Substitutions in a nanobody against a Pseudomonas DUF1824 family protein

Our target is a DUF1824 family protein from Pseudomonas: MDTCQSFSTVEIKNLVFQHLCDCSPAQQVVFAACRVPFYACTRLRFGEPEDVLVVAELPNGILYFGEGDEGFGLGLPDGQGRLHCQGQYALALTQALSRAGFHR

Our starting binder is a nanobody: QVKLEESGGGLVQAGRSLRLSCAASEHTFSIYAMGWFRQAPGKERESVAVINEDGSITSYADSVKGRFTISRDNAKKTLYLQMNSLKPEDTAVYYCAAIDLDPDGENSWGQGTQVTVSS

Backbone model:
Amino acid sequence: MDTCQSFSTVEIKNLVFQHLCDCSPAQQVVFAACRVPFYACTRLRFGEPEDVLVVAELPNGILYFGEGDEGFGLGLPDGQGRLHCQGQYALALTQALSRAGFHR
Amino acid sequence: QVKLEESGGGLVQAGRSLRLSCAASEHTFSIYAMGWFRQAPGKERESVAVINEDGSITSYADSVKGRFTISRDNAKKTLYLQMNSLKPEDTAVYYCAAIDLDPDGENSWGQGTQVTVSS
Repeated sequence: MDTCQSFSTVEIKNLVFQHLCDCSPAQQVVFAACRVPFYACTRLRFGEPEDVLVVAELPNGILYFGEGDEGFGLGLPDGQGRLHCQGQYALALTQALSRAGFHR
Repeated sequence: QVKLEESGGGLVQAGRSLRLSCAASEHTFSIYAMGWFRQAPGKERESVAVINEDGSITSYADSVKGRFTISRDNAKKTLYLQMNSLKPEDTAVYYCAAIDLDPDGENSWGQGTQVTVSS
């Protein structure tokens, strides 16, 4: 019995758009250039697997949305098809992009 | 895949207006959030304005607020940028693009349309 309720595609797109409106003009270009069709991936946090949604592939990391976090984070591929969490998570999109080197 | 074509650019005197259009070839145009972007010579590309799928939410760069208006007509699969009170600083190549994706969407940019504002 699966009782996990996740955001719908429309809800996720709306939330990403609202976050994007708070990004700088330069950050919006980066997101538009690096975004991907959203796909599920596994994040490792303290060795524990957790599903996240990849929304962009940046030159220095994978930008993901954590449904449970209701926020964004960065990850690095571990060579096993999973992501190691890179620093803080549950961020606003503008904060995640800044940590990836794309400042406001 | 979404194919985008910008039009409406040209040479115009400062203080005048232009209206840019972006025609899409995709039946599912209405599922994309869209944006207008620009790149001036020697500068990095920057976002000008963004609009969500049904046009209910828009956001503008501070440099164009009050002068530019983004809009869309989903029945015509067309995105618009009304540019009023043009300034020489608005001189750039203007691009349209989808800024969010569905499973079958791809990152698409138009070829760009030149806007040149003379003093």

The site is mostly helical. The target's F17 lies against the binder's A33, V50, N52 and I57, while its K13 forms salt bridges with the binder's E53, D100 and D102. The nanobody framework covers target P25, Q28, V29 and A32, and CDR3, the third binding loop, follows the target loop around R35. Numbering is sequential along each chain, without an antibody scheme.

Every structure and binding effect here is computed, not measured. We build each candidate on the best design so far, the incumbent, and compare the two.

1. The binder with A33D+I99V should bind far less avidly than the starting design. Binder A33, in CDR1, rests on target F17, while binder I99 touches target L20 and makes a backbone hydrogen bond to R35. The candidate has no reliable pose, so we can only infer that a charge beside the aromatic ring, a shorter side chain at 99, or both, fit poorly.

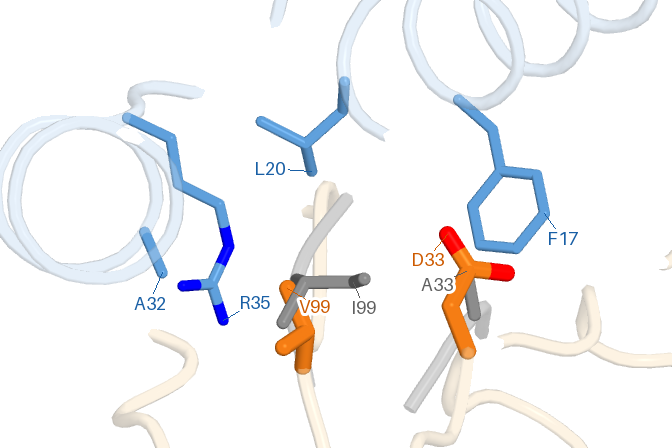
I99V and A33D near target F17, L20, A32 and R35, with old side chains gray, new ones orange and target residues blue. Each close-up shows one of several predicted models, with close polar atoms joined by dashes; some don't hold up in repeat predictions, and the text doesn't count them.

2. The predicted affinity of A33L+I99Q comes out far behind the starting design. Again, the binder cannot be placed with confidence. Leucine may crowd target F17, and glutamine brings a polar amide toward the hydrophobic target L20, but we cannot separate the two effects. The starting design stays.

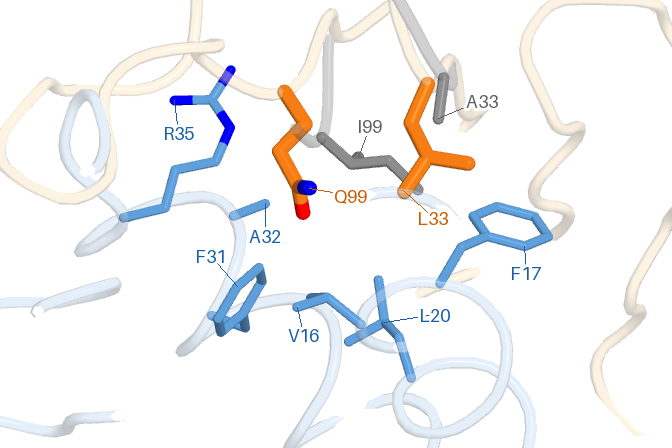
I99Q and A33L, overlaid on the earlier pose, near target V16, F17, L20 and R35.

3. The I31V+E106D substitutions are predicted to enhance affinity. Binder position 31 keeps its backbone hydrogen bond to target K13. Binder E106 only grazes target R35, whereas D106, equally charged but shorter, makes a backbone hydrogen bond to it. That bond may explain the gain, though neither substitution is tested alone. We carry both forward.

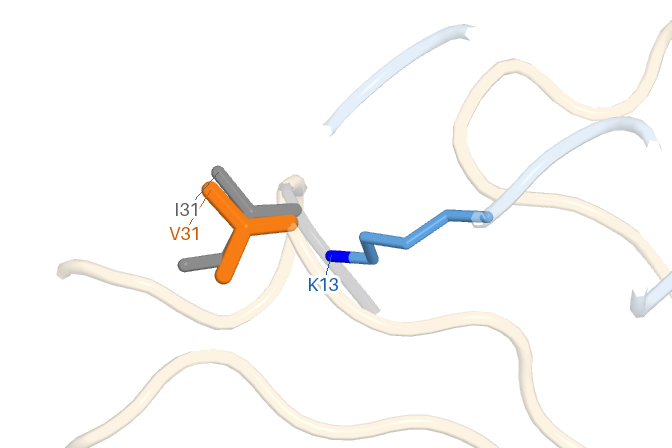
I31V beside target K13.

4. Swapped into the incumbent, E53A+D100E severely impairs predicted binding. Both binder positions face target K13, with E53 forming a salt bridge and D100 lying against it. Alanine removes a charge and glutamate pushes another outward, which may upset the fit around the lysine, but we have no dependable pose to check. We keep neither.

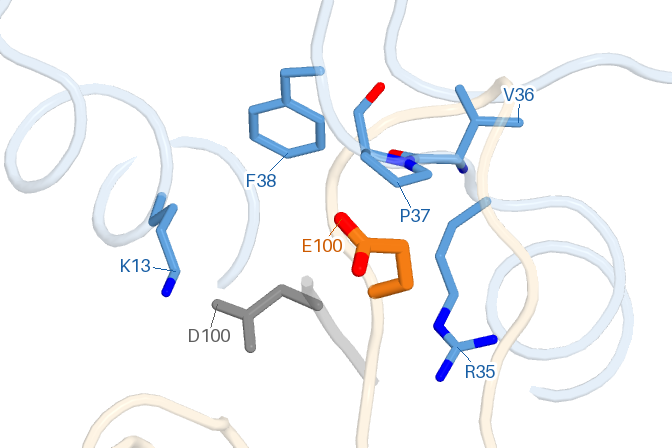
D100E, overlaid on the earlier pose, near target K13, R35, V36, P37 and F38.

5. The binder with E53L+A98I should bind more avidly than the incumbent. Binder L53 gives up the salt bridge and merely brushes target K13 and N14. Binder I98 keeps the backbone hydrogen bond to target R35 and adds packing against it. Elsewhere, binder L101 trades target P37 for I12, V16 and V55, and binder S59 loses a hydrogen bond to the backbone of target C21. Added nonpolar contact plausibly outweighs the polar losses. Both substitutions go forward.

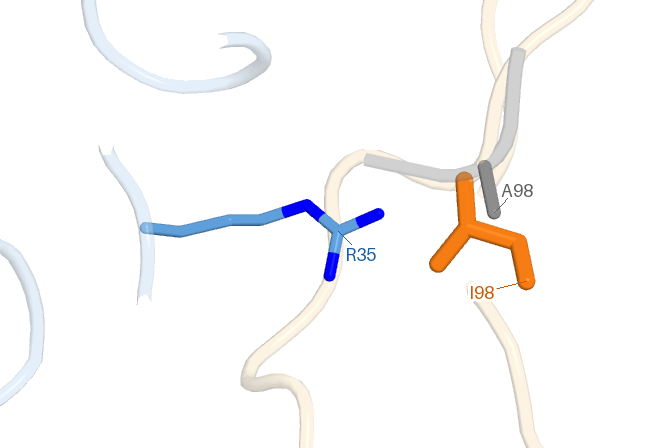
A98I beside target R35.

6. The computed affinity of V31D+G105N+N107S comes out about even with the incumbent. Binder D31 keeps the backbone bond to target K13, and binder N105 only skims target R35, V36 and P37. Binder S107 still bonds to the backbone of target A33 but lets go of R35. Binder D106 also loses its bond to R35, and binder L101 its contact with target I12. The contacts do not explain why these losses cost so little. The incumbent stays.

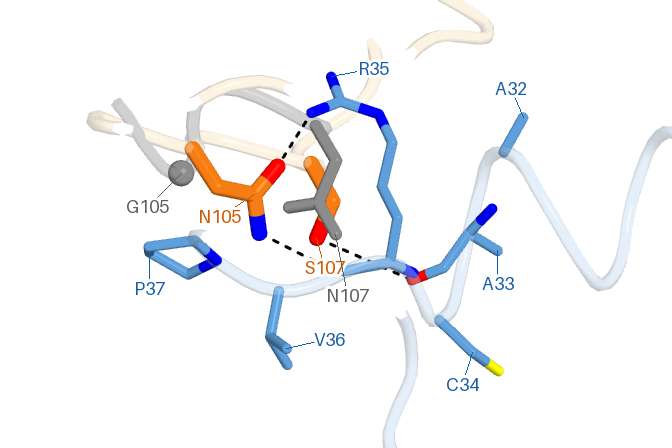
N107S and G105N along target A32 through P37.

7. The N52Y+L53R substitutions are expected to reduce affinity sharply. In the incumbent's CDR2, N52 sits against target F17 and L53 lies near target K13 and N14. No trustworthy pose emerges for the candidate. Tyrosine may be too bulky here, and arginine may be repelled by the target's lysine. We drop both.

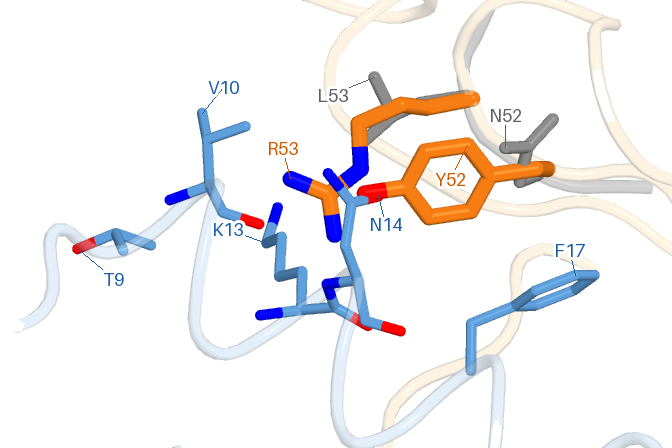
N52Y and L53R, overlaid on the earlier pose, near target K13, N14 and F17.

8. Introducing I51L+D102S+G105N greatly impairs modelled binding. Binder I51 and G105 have only marginal contact with target F17 and P37, respectively, but the incumbent's D102 forms a salt bridge with target R35. Serine cannot supply that charge, which makes it a suspect, although the pose is uncertain and the substitutions arrive together. None is retained.

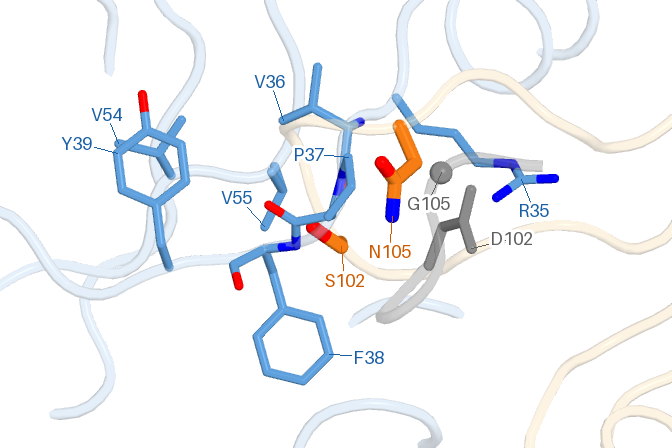
D102S and G105N, overlaid on the earlier pose, near target R35 through Y39.

9. The binder with L53M+L101E+D102T should bind much less avidly than the incumbent. Binder L53 hardly engages the target, but binder L101 nestles among target I12, K13, V16, F38 and V55. Glutamate would put a charge into that largely hydrophobic patch, while threonine at 102 would forfeit the salt bridge to target R35. Without a reliable pose, both explanations remain inferences. The incumbent holds.

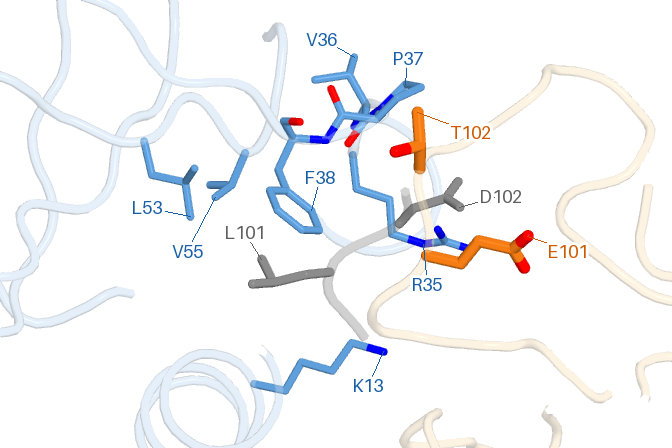
L101E and D102T, overlaid on the earlier pose, near target K13, R35, F38 and V55.

10. Set against the incumbent, S59T+I99N comes out far behind in predicted affinity. Binder S59 touches target C21, and binder I99 lies against target F17 and L20. We cannot place the candidate, but polar asparagine seems a poor match for those greasy neighbours. Every replacement of I99 so far fares badly, though always alongside another substitution. We keep S59 and I99.

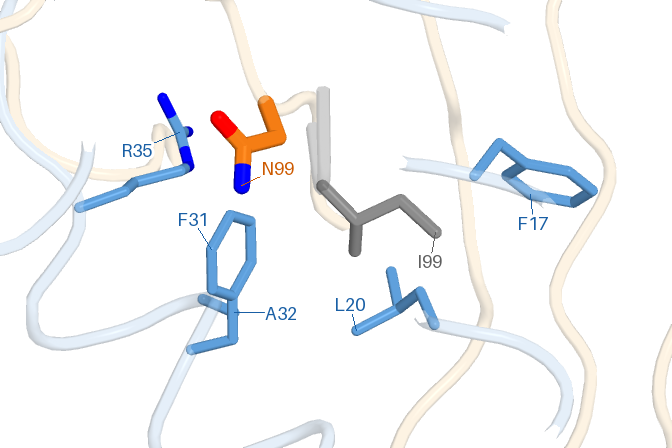
I99N, overlaid on the earlier pose, near target F17, L20, F31, A32 and R35.

11. The V31M+A33T substitutions strongly reduce computed affinity, and no clear pose results. Binder position 31 makes its backbone bond to target K13 as isoleucine, valine or aspartate, so it looks tolerant. Suspicion falls more on binder position 33, where branched threonine may not fit against target F17, though we cannot clear methionine. Neither goes forward.

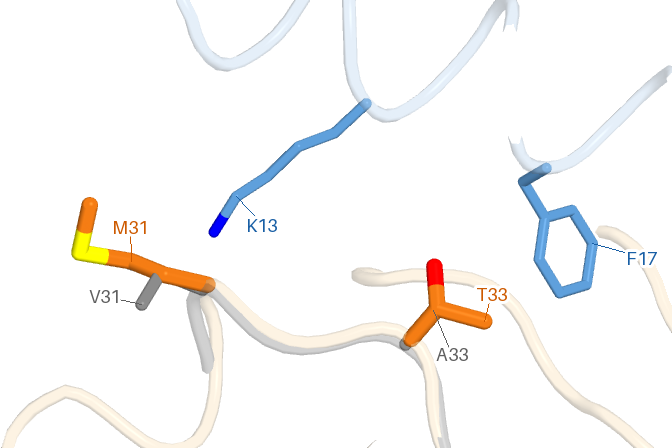
A33T and V31M, overlaid on the earlier pose, near target K13 and F17.

12. Swapped into the incumbent, V50F+S59Y is predicted to impair binding severely. Both rings gain contacts: binder F50 reaches beyond target F17 to L20 and Q28, and binder Y59 beyond target C21 to Q28. Yet framework S47 loses its packing and backbone hydrogen bond with target P25, and binder L101 loses target I12. The added bulk may lever the surfaces apart, so we leave the incumbent as it is.

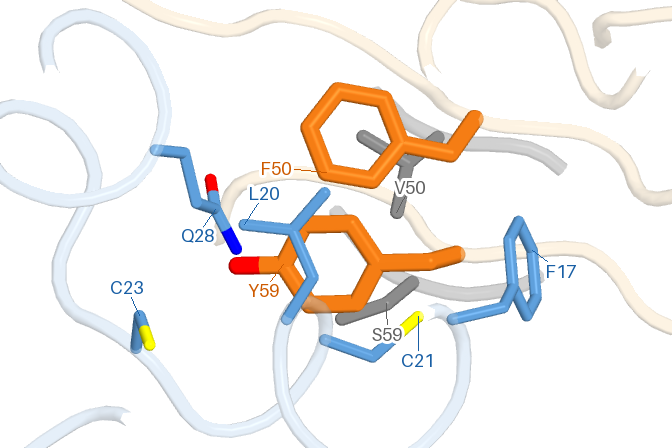
V50F and S59Y near target F17, L20, C21, C23 and Q28.

13. The binder with N52T+D102R should bind far less avidly than the incumbent. Threonine reshapes a binder side chain that touches target F17, while arginine reverses the charge paired with target R35. Repulsion between the arginines is a reasonable guess, but the candidate's placement is too uncertain to show it. We discard both.

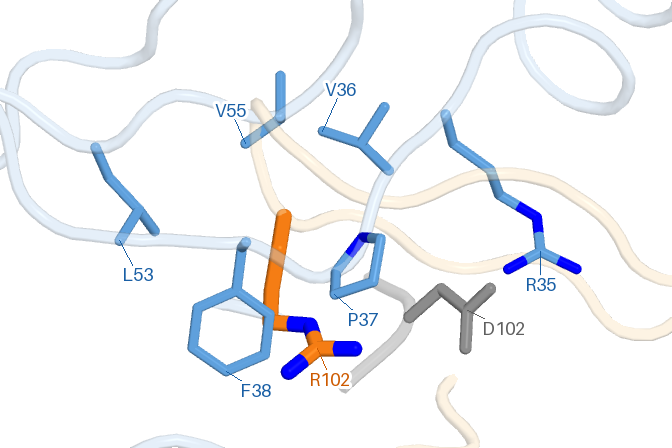
D102R, overlaid on the earlier pose, near target R35, V36, P37 and F38.

14. The predicted affinity of V31D+L101I+G105N comes out ahead of the incumbent. Binder D31 preserves the backbone bond to target K13. Binder I101 keeps leucine's packing partners and adds its own backbone bond to K13, while binder N105 gains one to target R35. Binder I99 shifts from target F17 toward Q28 and A32. Candidate 6 shares V31D+G105N and only ties, which points toward L101I, although that candidate also carries N107S. All three substitutions join the incumbent.

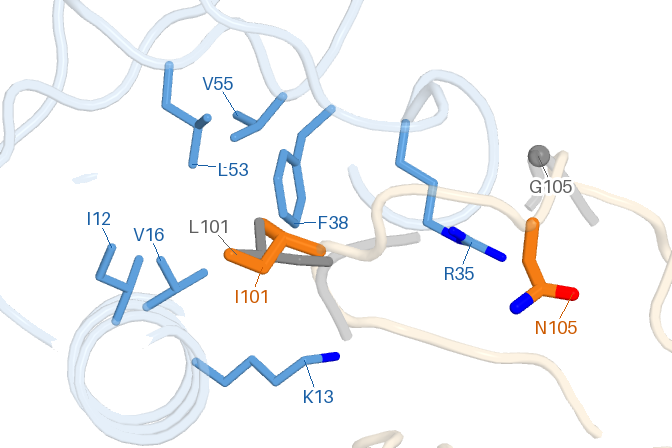
L101I and G105N near target I12, K13, V16, R35, F38 and V55.

15. The D31Q+I57F+N107M substitutions are expected to reduce affinity greatly. Binder D31 makes a backbone bond to target K13, binder I57 leans on target F17, and binder N107 hydrogen bonds to the backbone of target A33. With no convincing pose, we can only suggest that phenylalanine crowds F17 or that methionine cannot replace the amide's hydrogen bond. The incumbent stands.

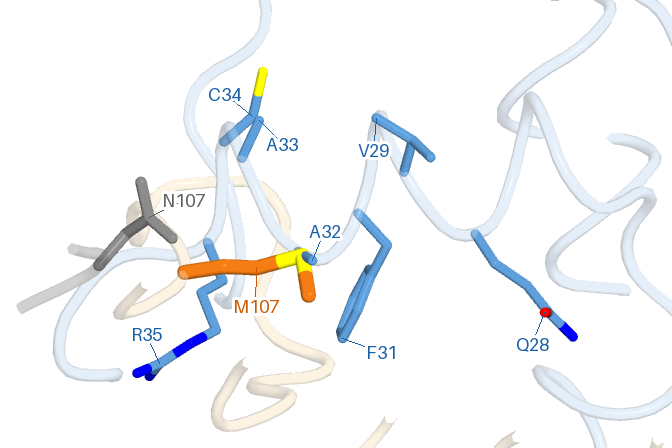
N107M, overlaid on the earlier pose, near target A32, A33, C34 and R35.

16. Introducing V50Y+N52I badly impairs predicted binding. Binder V50 and N52 both touch target F17, and their replacements have no dependable modelled contacts. As in candidate 12, an aromatic ring at 50 accompanies a large loss, suggesting limited room, though removing the amide at 52 may also matter. We take neither.

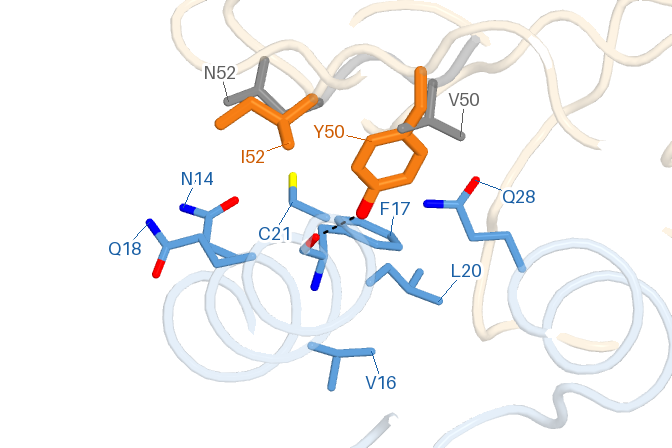
V50Y and N52I near target N14, F17, L20, C21 and Q28.

17. The binder with Y32F+I57K+S59G should bind much less avidly than the incumbent. Binder Y32 scarcely meets target K13, whereas binder I57 and S59 rest on target F17 and C21, respectively. Lysine would put a charge in place of a hydrophobic contact, and glycine would remove a side chain and loosen the backbone. Either could hurt, but the pose is unresolved. The incumbent is unchanged.

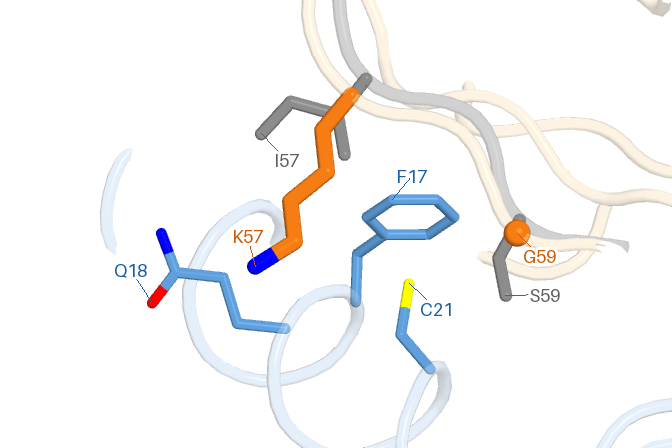
I57K and S59G near target F17, Q18 and C21.

18. The computed affinity of N52Q+N105Q+N107S comes out ahead of the incumbent. Binder Q52 stays against target F17, and its longer side chain now hydrogen bonds to target N14. Neighbouring binder L53 gains packing on target K13. Binder Q105 preserves the backbone bond to target R35, and binder S107 both the bond and the packing with target A33. The new contacts suggest a benefit around position 52, though no candidate isolates it. We keep all three.

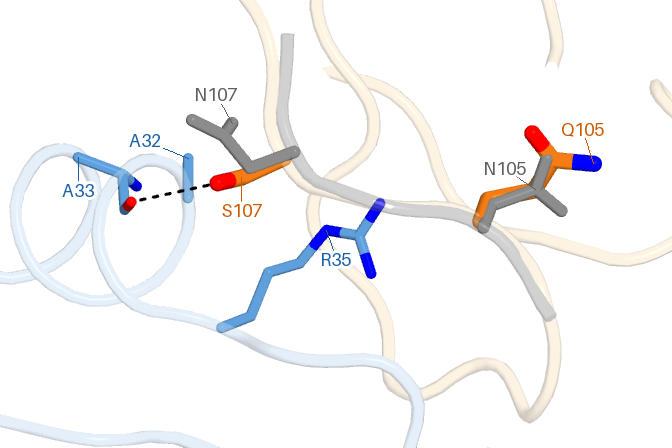
N107S and N105Q near target A32, A33 and R35.

Candidate 18 is our best design, predicted to bind far better than the start, with a confidently modelled interface. Relative to the start, it carries I31D+N52Q+E53L+A98I+L101I+G105Q+E106D+N107S.

Here is its sequence: QVKLEESGGGLVQAGRSLRLSCAASEHTFSDYAMGWFRQAPGKERESVAVIQLDGSITSYADSVKGRFTISRDNAKKTLYLQMNSLKPEDTAVYYCAIIDIDPDQDSSWGQGTQVTVSS

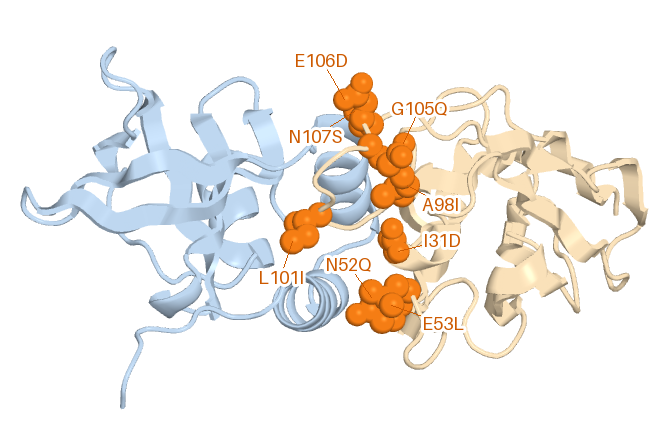
The whole final complex, with the target pale blue, the binder pale orange and side chains that differ from the start as orange spheres.

So what does this target want? Around its F17, the predictions favor compact or aliphatic binder residues, A33, V50 and I57, with an amide at 52 long enough to reach target N14. In CDR3 they favor hydrophobic side chains: I98 against target R35, I99 against target L20, Q28 and A32, and I101 among target I12, V16, F38 and V55. They also favor keeping binder D100 and D102 near the target's positive K13 and R35, backbone hydrogen bonds from binder 31 to K13 and from 105 and 106 to R35, and a small polar residue at 107 facing target A33. The binder's framework F37, R45, S47 and W109 complete the interface.

Because substitutions always come in groups, what to avoid is an inference. The predictions disfavor larger residues at binder 33, aromatic bulk at 50, 52 or 57, shorter or polar residues at 99, a charge at 57 or 101, and loss of the acid at 102. Overall, they favor modest adjustments that add packing or a hydrogen bond while leaving the framework seated on the target.